# A nanobody against a DUF7344 domain, substitution by substitution

The surface this nanobody covers is largely helical and rich in acidic side chains, with small nonpolar residues set among them. It belongs to a DUF7344 domain-containing protein from Natronoarchaeum.

Target sequence: MRSRENYATDAVFECLAESARRAVIEVLCDRTTATLDELADAVAEQGDTRGGPADRLVPELHHRHLPKLADAGLVEYDAEGGVVEATERTRAADVVAQSVEQCSLLSPDVDATGGEPVHLD

Starting nanobody: QVQLVESGGGLVQPGGRLRLSCAASGFTFPPRYMQWYRQSPGTERELVAAIDLTYGSIDYGDSVKGRFTISRDNAKTTVYLEMNSLKPEDTATYYCSASRFNRQYWGRGTQVTVSS

Here is the predicted structure of the unmutated complex.
């Protein structure tokens, strides 16, 4: 029981270490269900979108990101139908994901938690 | 293509009230957060109010708590800032901001002047 709790926590943090997986979680908190194409669009909005990056992101979602999220119980992935659904854990994972995003946005030197000014890029 | 358009600014006397609006359009995904910031000349831009459009949680800057209220329409494409008990210190350009997927967008701002 103790080692299962530790592995579950570690698995969630590992899933949320990549920005693509955080975007997947965020979309599913908003919509409950999404297609691979919709998820690829969300991932593309995070970064540079040179030369049709959404099409290149679908294989990465299918082969790497969605299986990893599904193994951690953070999504349900119907690979044949190309549909991804939220689970009961998706919202809790989003809370962690948004904290990670907040830290990334504060690249200069100030975090707004505790009343400090926030510099957003 | 992405646009944030503020309106409702103007000149008002101390103790008065104003309502700002910010209309968001051109987003592929609706914003996750929308915020109001303000800036006076020679100062840094400061957070006034923020709303998480997915869960509805709200945060306010300390200097406006109890006087200002952020709200949204049902479509989550427009946010409002109700400003009550206005003070000369509230004089600033007010900017709307929206963010999703670690990207942030800004409006052009609307001027609020509190003066007798």
């Amino acid at each position: 029981m103790r080692s299962r709790e530790n592995y579950a926590t570690d698995a969630v943090f590992e899933c949320l270490a990549e920005s693509a997986r955080r975007a997947v979680i965020e979309v599913l908190c908003d919509r409950t269900t999404a297609t691979l194409d919709e998820l690829a669009d969300a991932v593309a909005e995070q970064g540079d979108t040179r030369g049709g990056p959404a099409d290149r992101l679908v294989p990465e979602l299918h082969h790497r990101h969605l299986p990893k999220l599904a193994d951690a119980g953070l999504v349900e992935y119907d690979a044949e139908g190309g549909v991804v659904e939220a689970t009961e854990r998706t919202r809790a994972a989003d809370v962690v994901a948004q904290s990670v995003e907040q830290c990334s946005l504060l690249s200069p030197d100030v975090d707004a938690t505790g009343g400090e000014p926030v510099h957003l890029d | 293509q992405v646009q944030l358009v503020e309106s409702g600014g103007g000149l008002v006397q101390p103790g008065g009230r104003l309502r700002l609006s910010c209309a968001a359009s051109g987003f592929t995904f609706p914003p996750r957060y929308m915020q109001w910031y303000r800036q006076s000349p020679g100062t840094e831009r400061e957070l006034v109010a923020a709303i998480d459009l997915t869960y509805g949680s709200i945060d306010y800057g300390d200097s406006v708590k109890g006087r200002f209220t952020i709200s949204r329409d049902n479509a989550k494409t427009t946010v409002y800032l109700e400003m009550n008990s206005l003070k000369p210190e509230d004089t600033a350009t007010y900017y709307c901001s929206a963010s999703r997927f670690n990207r942030q967008y800004w409006g052009r701002g609307t001027q609020v002047t509190v003066s007798s």

Residues are numbered sequentially along each chain, without an antibody numbering scheme. All structures and outcomes here are computed, and none has been confirmed by experiment.

At the start, the binder's CDR1 places F29 against target V27, R31, D41 and A42, while R32 and Y33 reach target D94 and Q98, respectively. In CDR2, Y55 lies against target C29 and R91. In CDR3, R100 pairs with target E26 and D30, and F101 rests on target A23, E26, V27 and A42. Each step alters the running best, initially this design, and is compared with it.

## Step 1: F29Y and F101Q

With F29Y and F101Q, predicted binding is much weaker. Both phenylalanines pack against target V27 and A42, and the variant has no reliable placement on the target. Adding polarity over these nonpolar residues may be costly, though either substitution could be responsible.

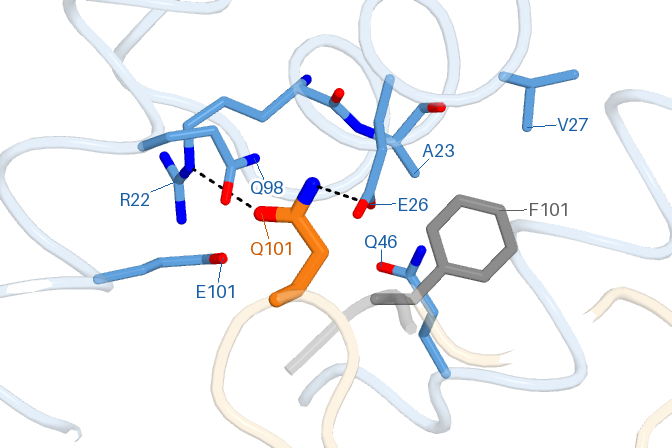
F101Q near target A23, E26 and V27, with the old side chain gray, the new one orange and target residues blue. Dashes in these pictures mark polar contacts in a single prediction; the description keeps to bonds found in a majority of the models.

## Step 2: Y55E and F101M

The pairing of Y55E and F101M underperforms badly in silico. Binder Y55 hydrogen-bonds to target D94, which a glutamate would tend to repel, and methionine lacks the flat ring of binder F101. These explanations are inferences, since the model cannot place the variant with confidence.

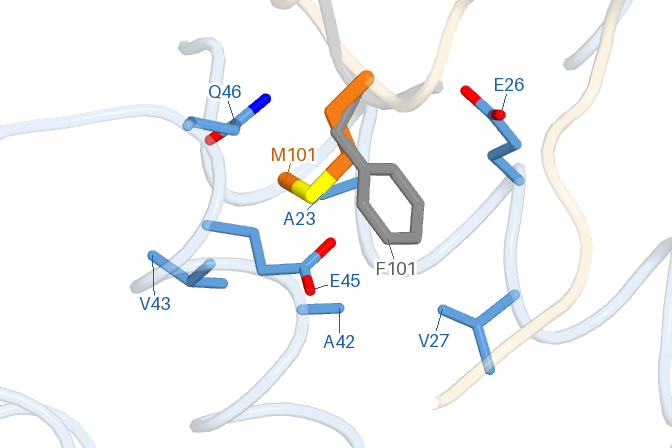
F101M overlaid on the earlier pose, near target A23, V27 and A42.

## Step 3: Y55S and R103G

When Y55S joins R103G, the modelled interface deteriorates sharply. Serine is probably too short to reproduce the tyrosine's contacts with target C29, R91 and D94. Glycine removes the CDR3 side chain that hydrogen-bonds to the backbone of target E45. No dependable pose remains.

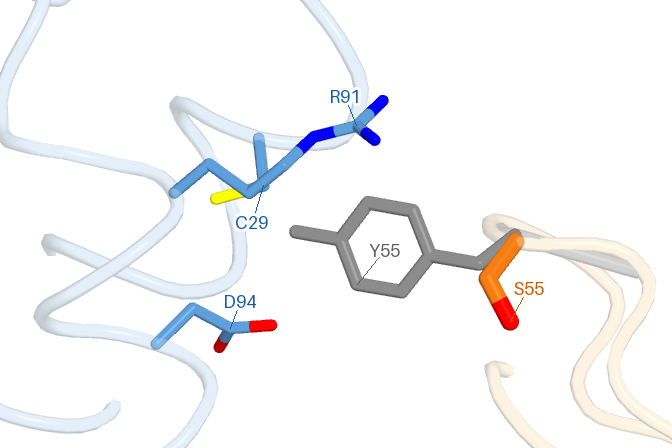
Y55S overlaid on the earlier pose, with target C29, R91 and D94.

## Step 4: Y55E and N102Y

Y55E, this time with N102Y, greatly reduces predicted binding. Binder N102 hydrogen-bonds to target E101, and a bulky ring may not fit there. The pose is uncertain, however, and losing Y55 could suffice to explain the result.

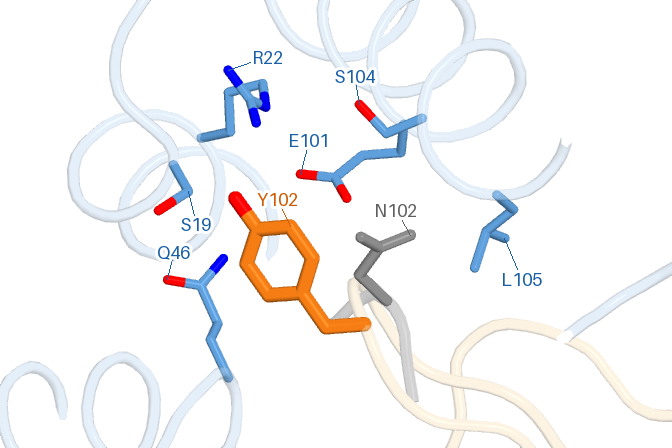
N102Y overlaid on the earlier pose, near target R22, E101 and L105.

## Step 5: R32L and Q104N

Under R32L and Q104N, predicted binding is far weaker. Binder R32 forms a salt bridge with target D94 that leucine cannot make, whereas binder Q104 has no consistent contact. The lost charge is the likelier cause, but there is no trustworthy pose to inspect.

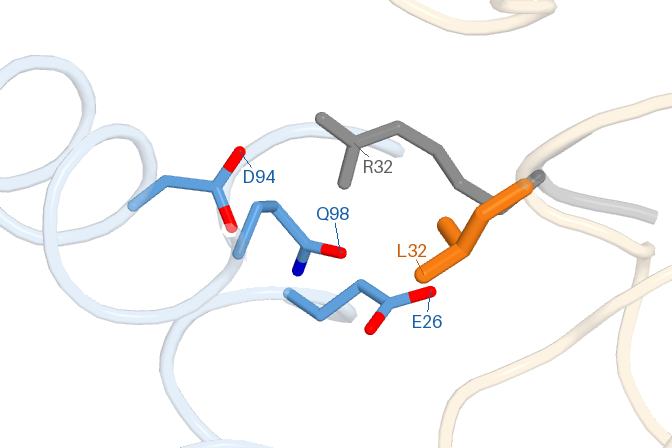
R32L overlaid on the earlier pose, with target E26, D94 and Q98.

## Step 6: T28S and R100K

The variant carrying T28S and R100K underperforms in silico. Lysine keeps the salt bridge to target E26 but loses the one to D30 and the hydrogen bond to the E26 backbone. Arginine's broad guanidinium group seems better able to serve several partners.

Binder S28 gains a backbone hydrogen bond to target E45, which threonine only grazes. The pose also shifts, separating binder F29 from target V27 and breaking the hydrogen bonds of binder Y33 and R103.

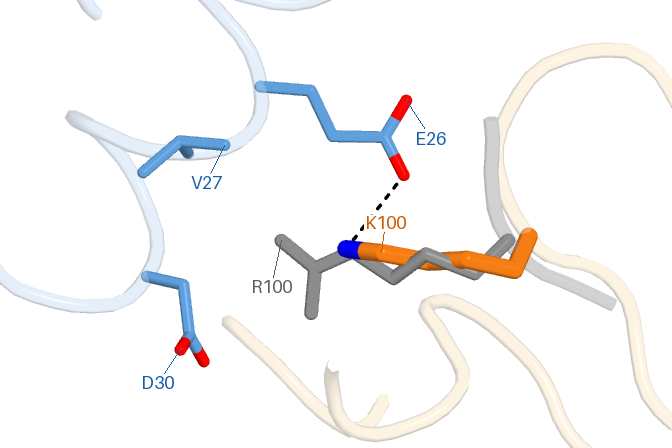
R100K with target E26, V27 and D30.

## Step 7: R100G and R103N

After R100G and R103N, the modelled interface deteriorates severely. The binder gives up its salt bridges to target E26 and D30, along with the arginine that reaches the E45 backbone. Losing positive charge against an acidic face plausibly explains why no convincing pose emerges.

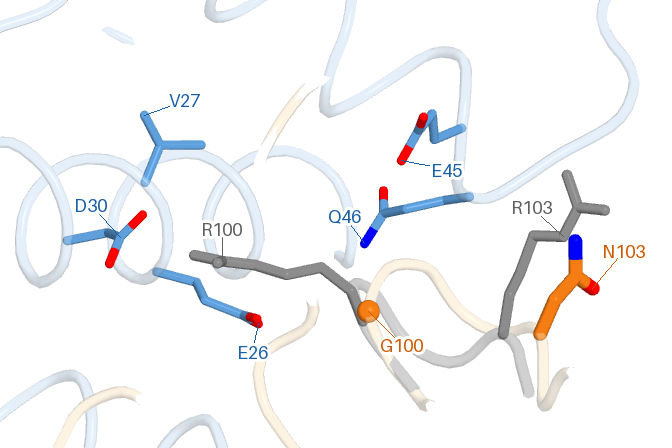
R100G and R103N overlaid on the earlier pose, near target E26, D30 and E45.

## Step 8: F29A

F29A alone makes predicted binding much weaker. A methyl group cannot cover target V27, R31, D41 and A42 as the ring does, and the complex is no longer modelled reliably. This lone substitution points directly to binder F29 as an anchor. The starting design remains the running best.

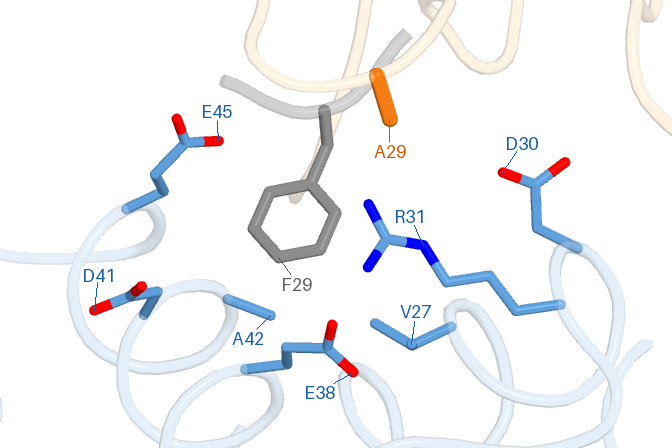
F29A overlaid on the earlier pose, near target V27, R31, D41 and A42.

## Step 9: D52N and R103L

With D52N and R103L, predicted binding is improved. Leucine trades the hydrogen bond to the target E45 backbone for packing against Q46 and against P117 and H119 in the target's C-terminal tail. Binder N52 only brushes target Q98, though removing a negative charge may help on this surface.

The pose shifts: binder Y33 now packs against target Q102 and L105, and framework Y37 hydrogen-bonds to the L105 backbone. Binder R100 and N102 lose some packing. The credit cannot be divided, and both substitutions enter the running best.

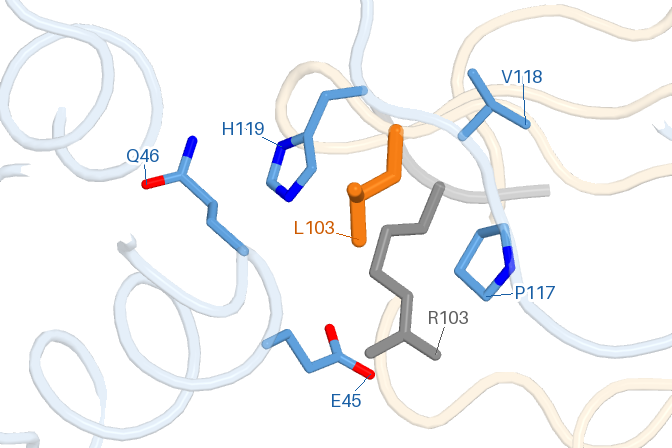
R103L with target Q46, P117 and H119.

## Step 10: F29W and R32M

Combining F29W with R32M leaves predicted binding far weaker. Tryptophan may be too large for the phenylalanine's site over target V27 and A42. Methionine cannot keep the salt bridges that binder R32 now makes with target E26 and D94. The model finds no credible pose.

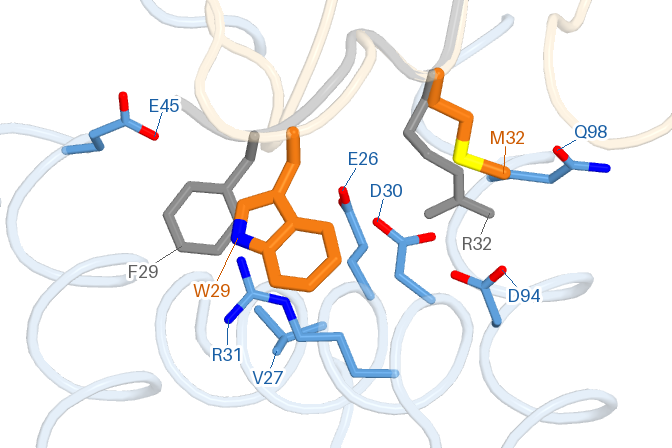
F29W and R32M overlaid on the earlier pose, near target E26, V27 and D94.

## Step 11: P30G and N102G

P30G with N102G outperforms the running best in silico. Binder position 30 has no consistent contact before or after. Binder N102 by now engages target L120, and glycine keeps their backbone-to-backbone hydrogen bond while shedding the side-chain contacts.

Binder T54 gains packing on target C29 and a hydrogen bond to D30, while binder R100 and W106 each lose a hydrogen bond to the target backbone. The glycines may let the loops settle more comfortably. Both are carried forward.

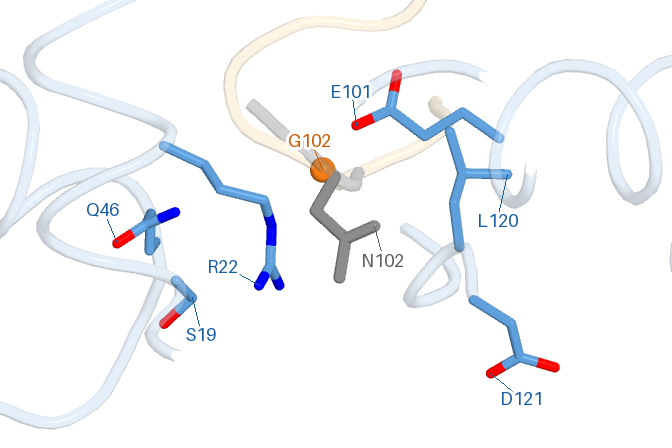
N102G near target E101, L120 and D121.

## Step 12: Y33F and F101V

Y33F and F101V together reduce predicted binding substantially. Binder F33 still packs against target Q98 and L105 but cannot hydrogen-bond to Q98. Binder V101 keeps its backbone hydrogen bonds and touches target R22, A23 and E26, yet no longer packs against V27, A42, E45 or Q46. That uncovered patch is a plausible cause. Binder T54 also loses its contacts.

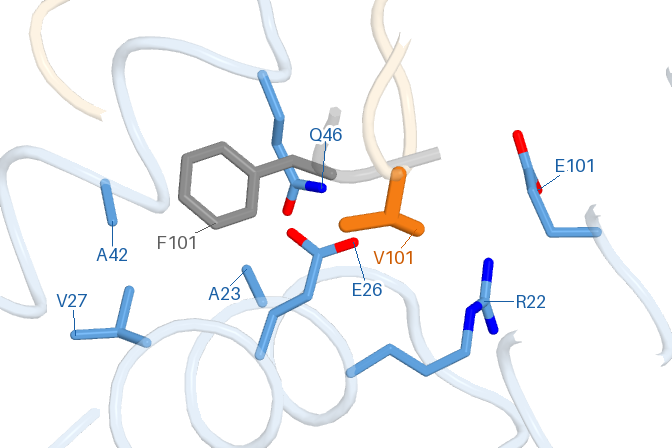
F101V near target A23, E26, V27 and A42.

## Step 13: Y33S

The modelled interface improves with Y33S alone. Serine abandons the tyrosine's contacts with target Q98 and L105 and makes no lasting ones of its own. Elsewhere, binder R32 gains a salt bridge to target E26, framework Y95 packs on target T113, and framework W106 regains its backbone hydrogen bond to target G114.

Removing the ring may let the binder seat better, and the result suggests that the lost Q98 bond is not the main problem in step 12. S33 joins the running best.

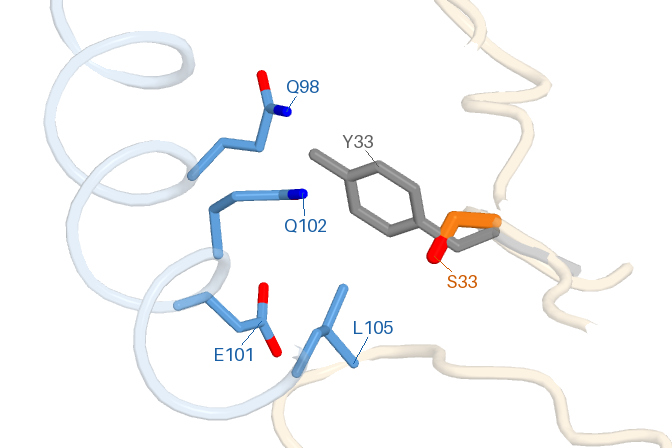
Y33S with target Q98, Q102 and L105.

## Step 14: S99L and F101N

For S99L with F101N, predicted binding is much weaker. Binder L99 packs on target E101, L105 and L120, where serine makes only glancing contact with L120. Binder N101 adds hydrogen bonds to target E45 and the A42 backbone but stops packing on E26 and V27. Polar contacts appear to be a poor exchange for the ring, although the leucine may also contribute.

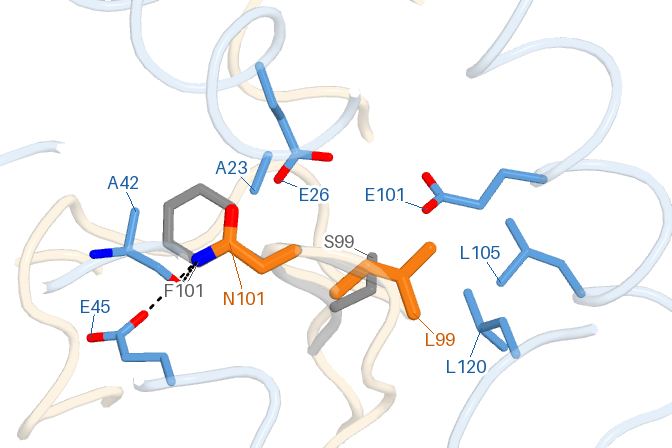
F101N and S99L near target A23, A42, L105 and L120.

## Step 15: T54E and L103Y

A design with T54E and L103Y underperforms by a wide margin in silico. Binder E54 gains a salt bridge to target R91, but puts a negative charge beside D30, the threonine's hydrogen-bond partner. Binder Y103 exchanges target P117 for G47, and framework contacts with target P108 and T113 are lost. Repulsion and a looser hold on the tail could both matter.

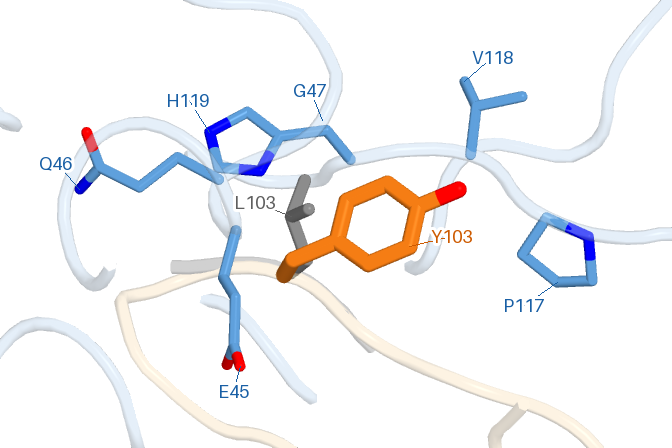
L103Y near target Q46, G47, P117 and H119.

## Step 16: F101Y

F101Y by itself greatly reduces predicted binding. Tyrosine keeps all of the phenylalanine's contacts, and the only loss is between binder F29 and target D41, so the contacts hardly explain an effect this large. The site may be unable to bury a hydroxyl comfortably.

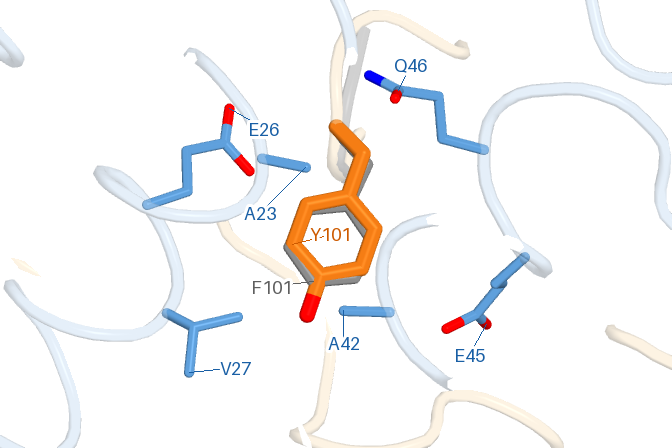
F101Y with target A23, E26, V27 and A42.

## Step 17: G30P and L103K

With G30P and L103K, the modelled interface deteriorates. The restored proline has no stable contact, like the glycine it replaces. Lysine gives up leucine's packing on target Q46, P117 and H119 and only skims E45 and Q46. Framework R45 and Y95 also lose their tail contacts. This fits a preference for compact nonpolar packing at binder position 103, though the proline may share the cost.

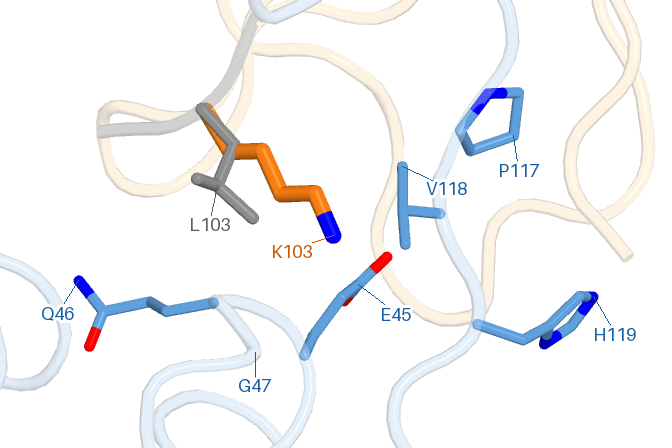
L103K near target E45, Q46, P117 and H119.

## The overall best design

The best design comes from step 13 and carries P30G, Y33S, D52N, N102G and R103L. Its predicted binding is much stronger than that of the starting nanobody, and its interface is modelled with confidence.

Final sequence: QVQLVESGGGLVQPGGRLRLSCAASGFTFGPRSMQWYRQSPGTERELVAAINLTYGSIDYGDSVKGRFTISRDNAKTTVYLEMNSLKPEDTATYYCSASRFGLQYWGRGTQVTVSS

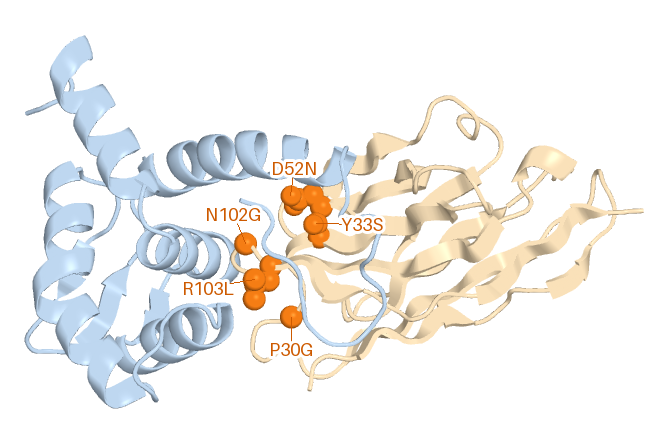
The final complex, with the target pale blue, the binder pale orange and side chains that differ from the start as orange spheres.

## What this target wants from a binder

The predictions favor phenylalanine at binder positions 29 and 101, covering the patch around target V27 and A42. Every variant that replaces either one fares much worse, and single substitutions show that F29A and F101Y each suffice.

Around that core, they favor arginines at binder positions 32 and 100 to meet target E26, D30 and D94, tyrosine at 55 against target R91 and D94, and a small polar residue at 54 beside target D30. These preferences rest on paired substitutions and are less certain.

A small side chain is preferred at binder position 33. Glycines at 30 and 102, asparagine at 52 and leucine at 103 arrive in favorable pairs. In the final model, CDR3 and the framework also hold the target's tail from P108 to L120 through packing and backbone hydrogen bonds.

The predictions argue against polar or resized replacements for the phenylalanines, acidic side chains near target D30 or D94, loss of R32 or R100, and changes that loosen the tail.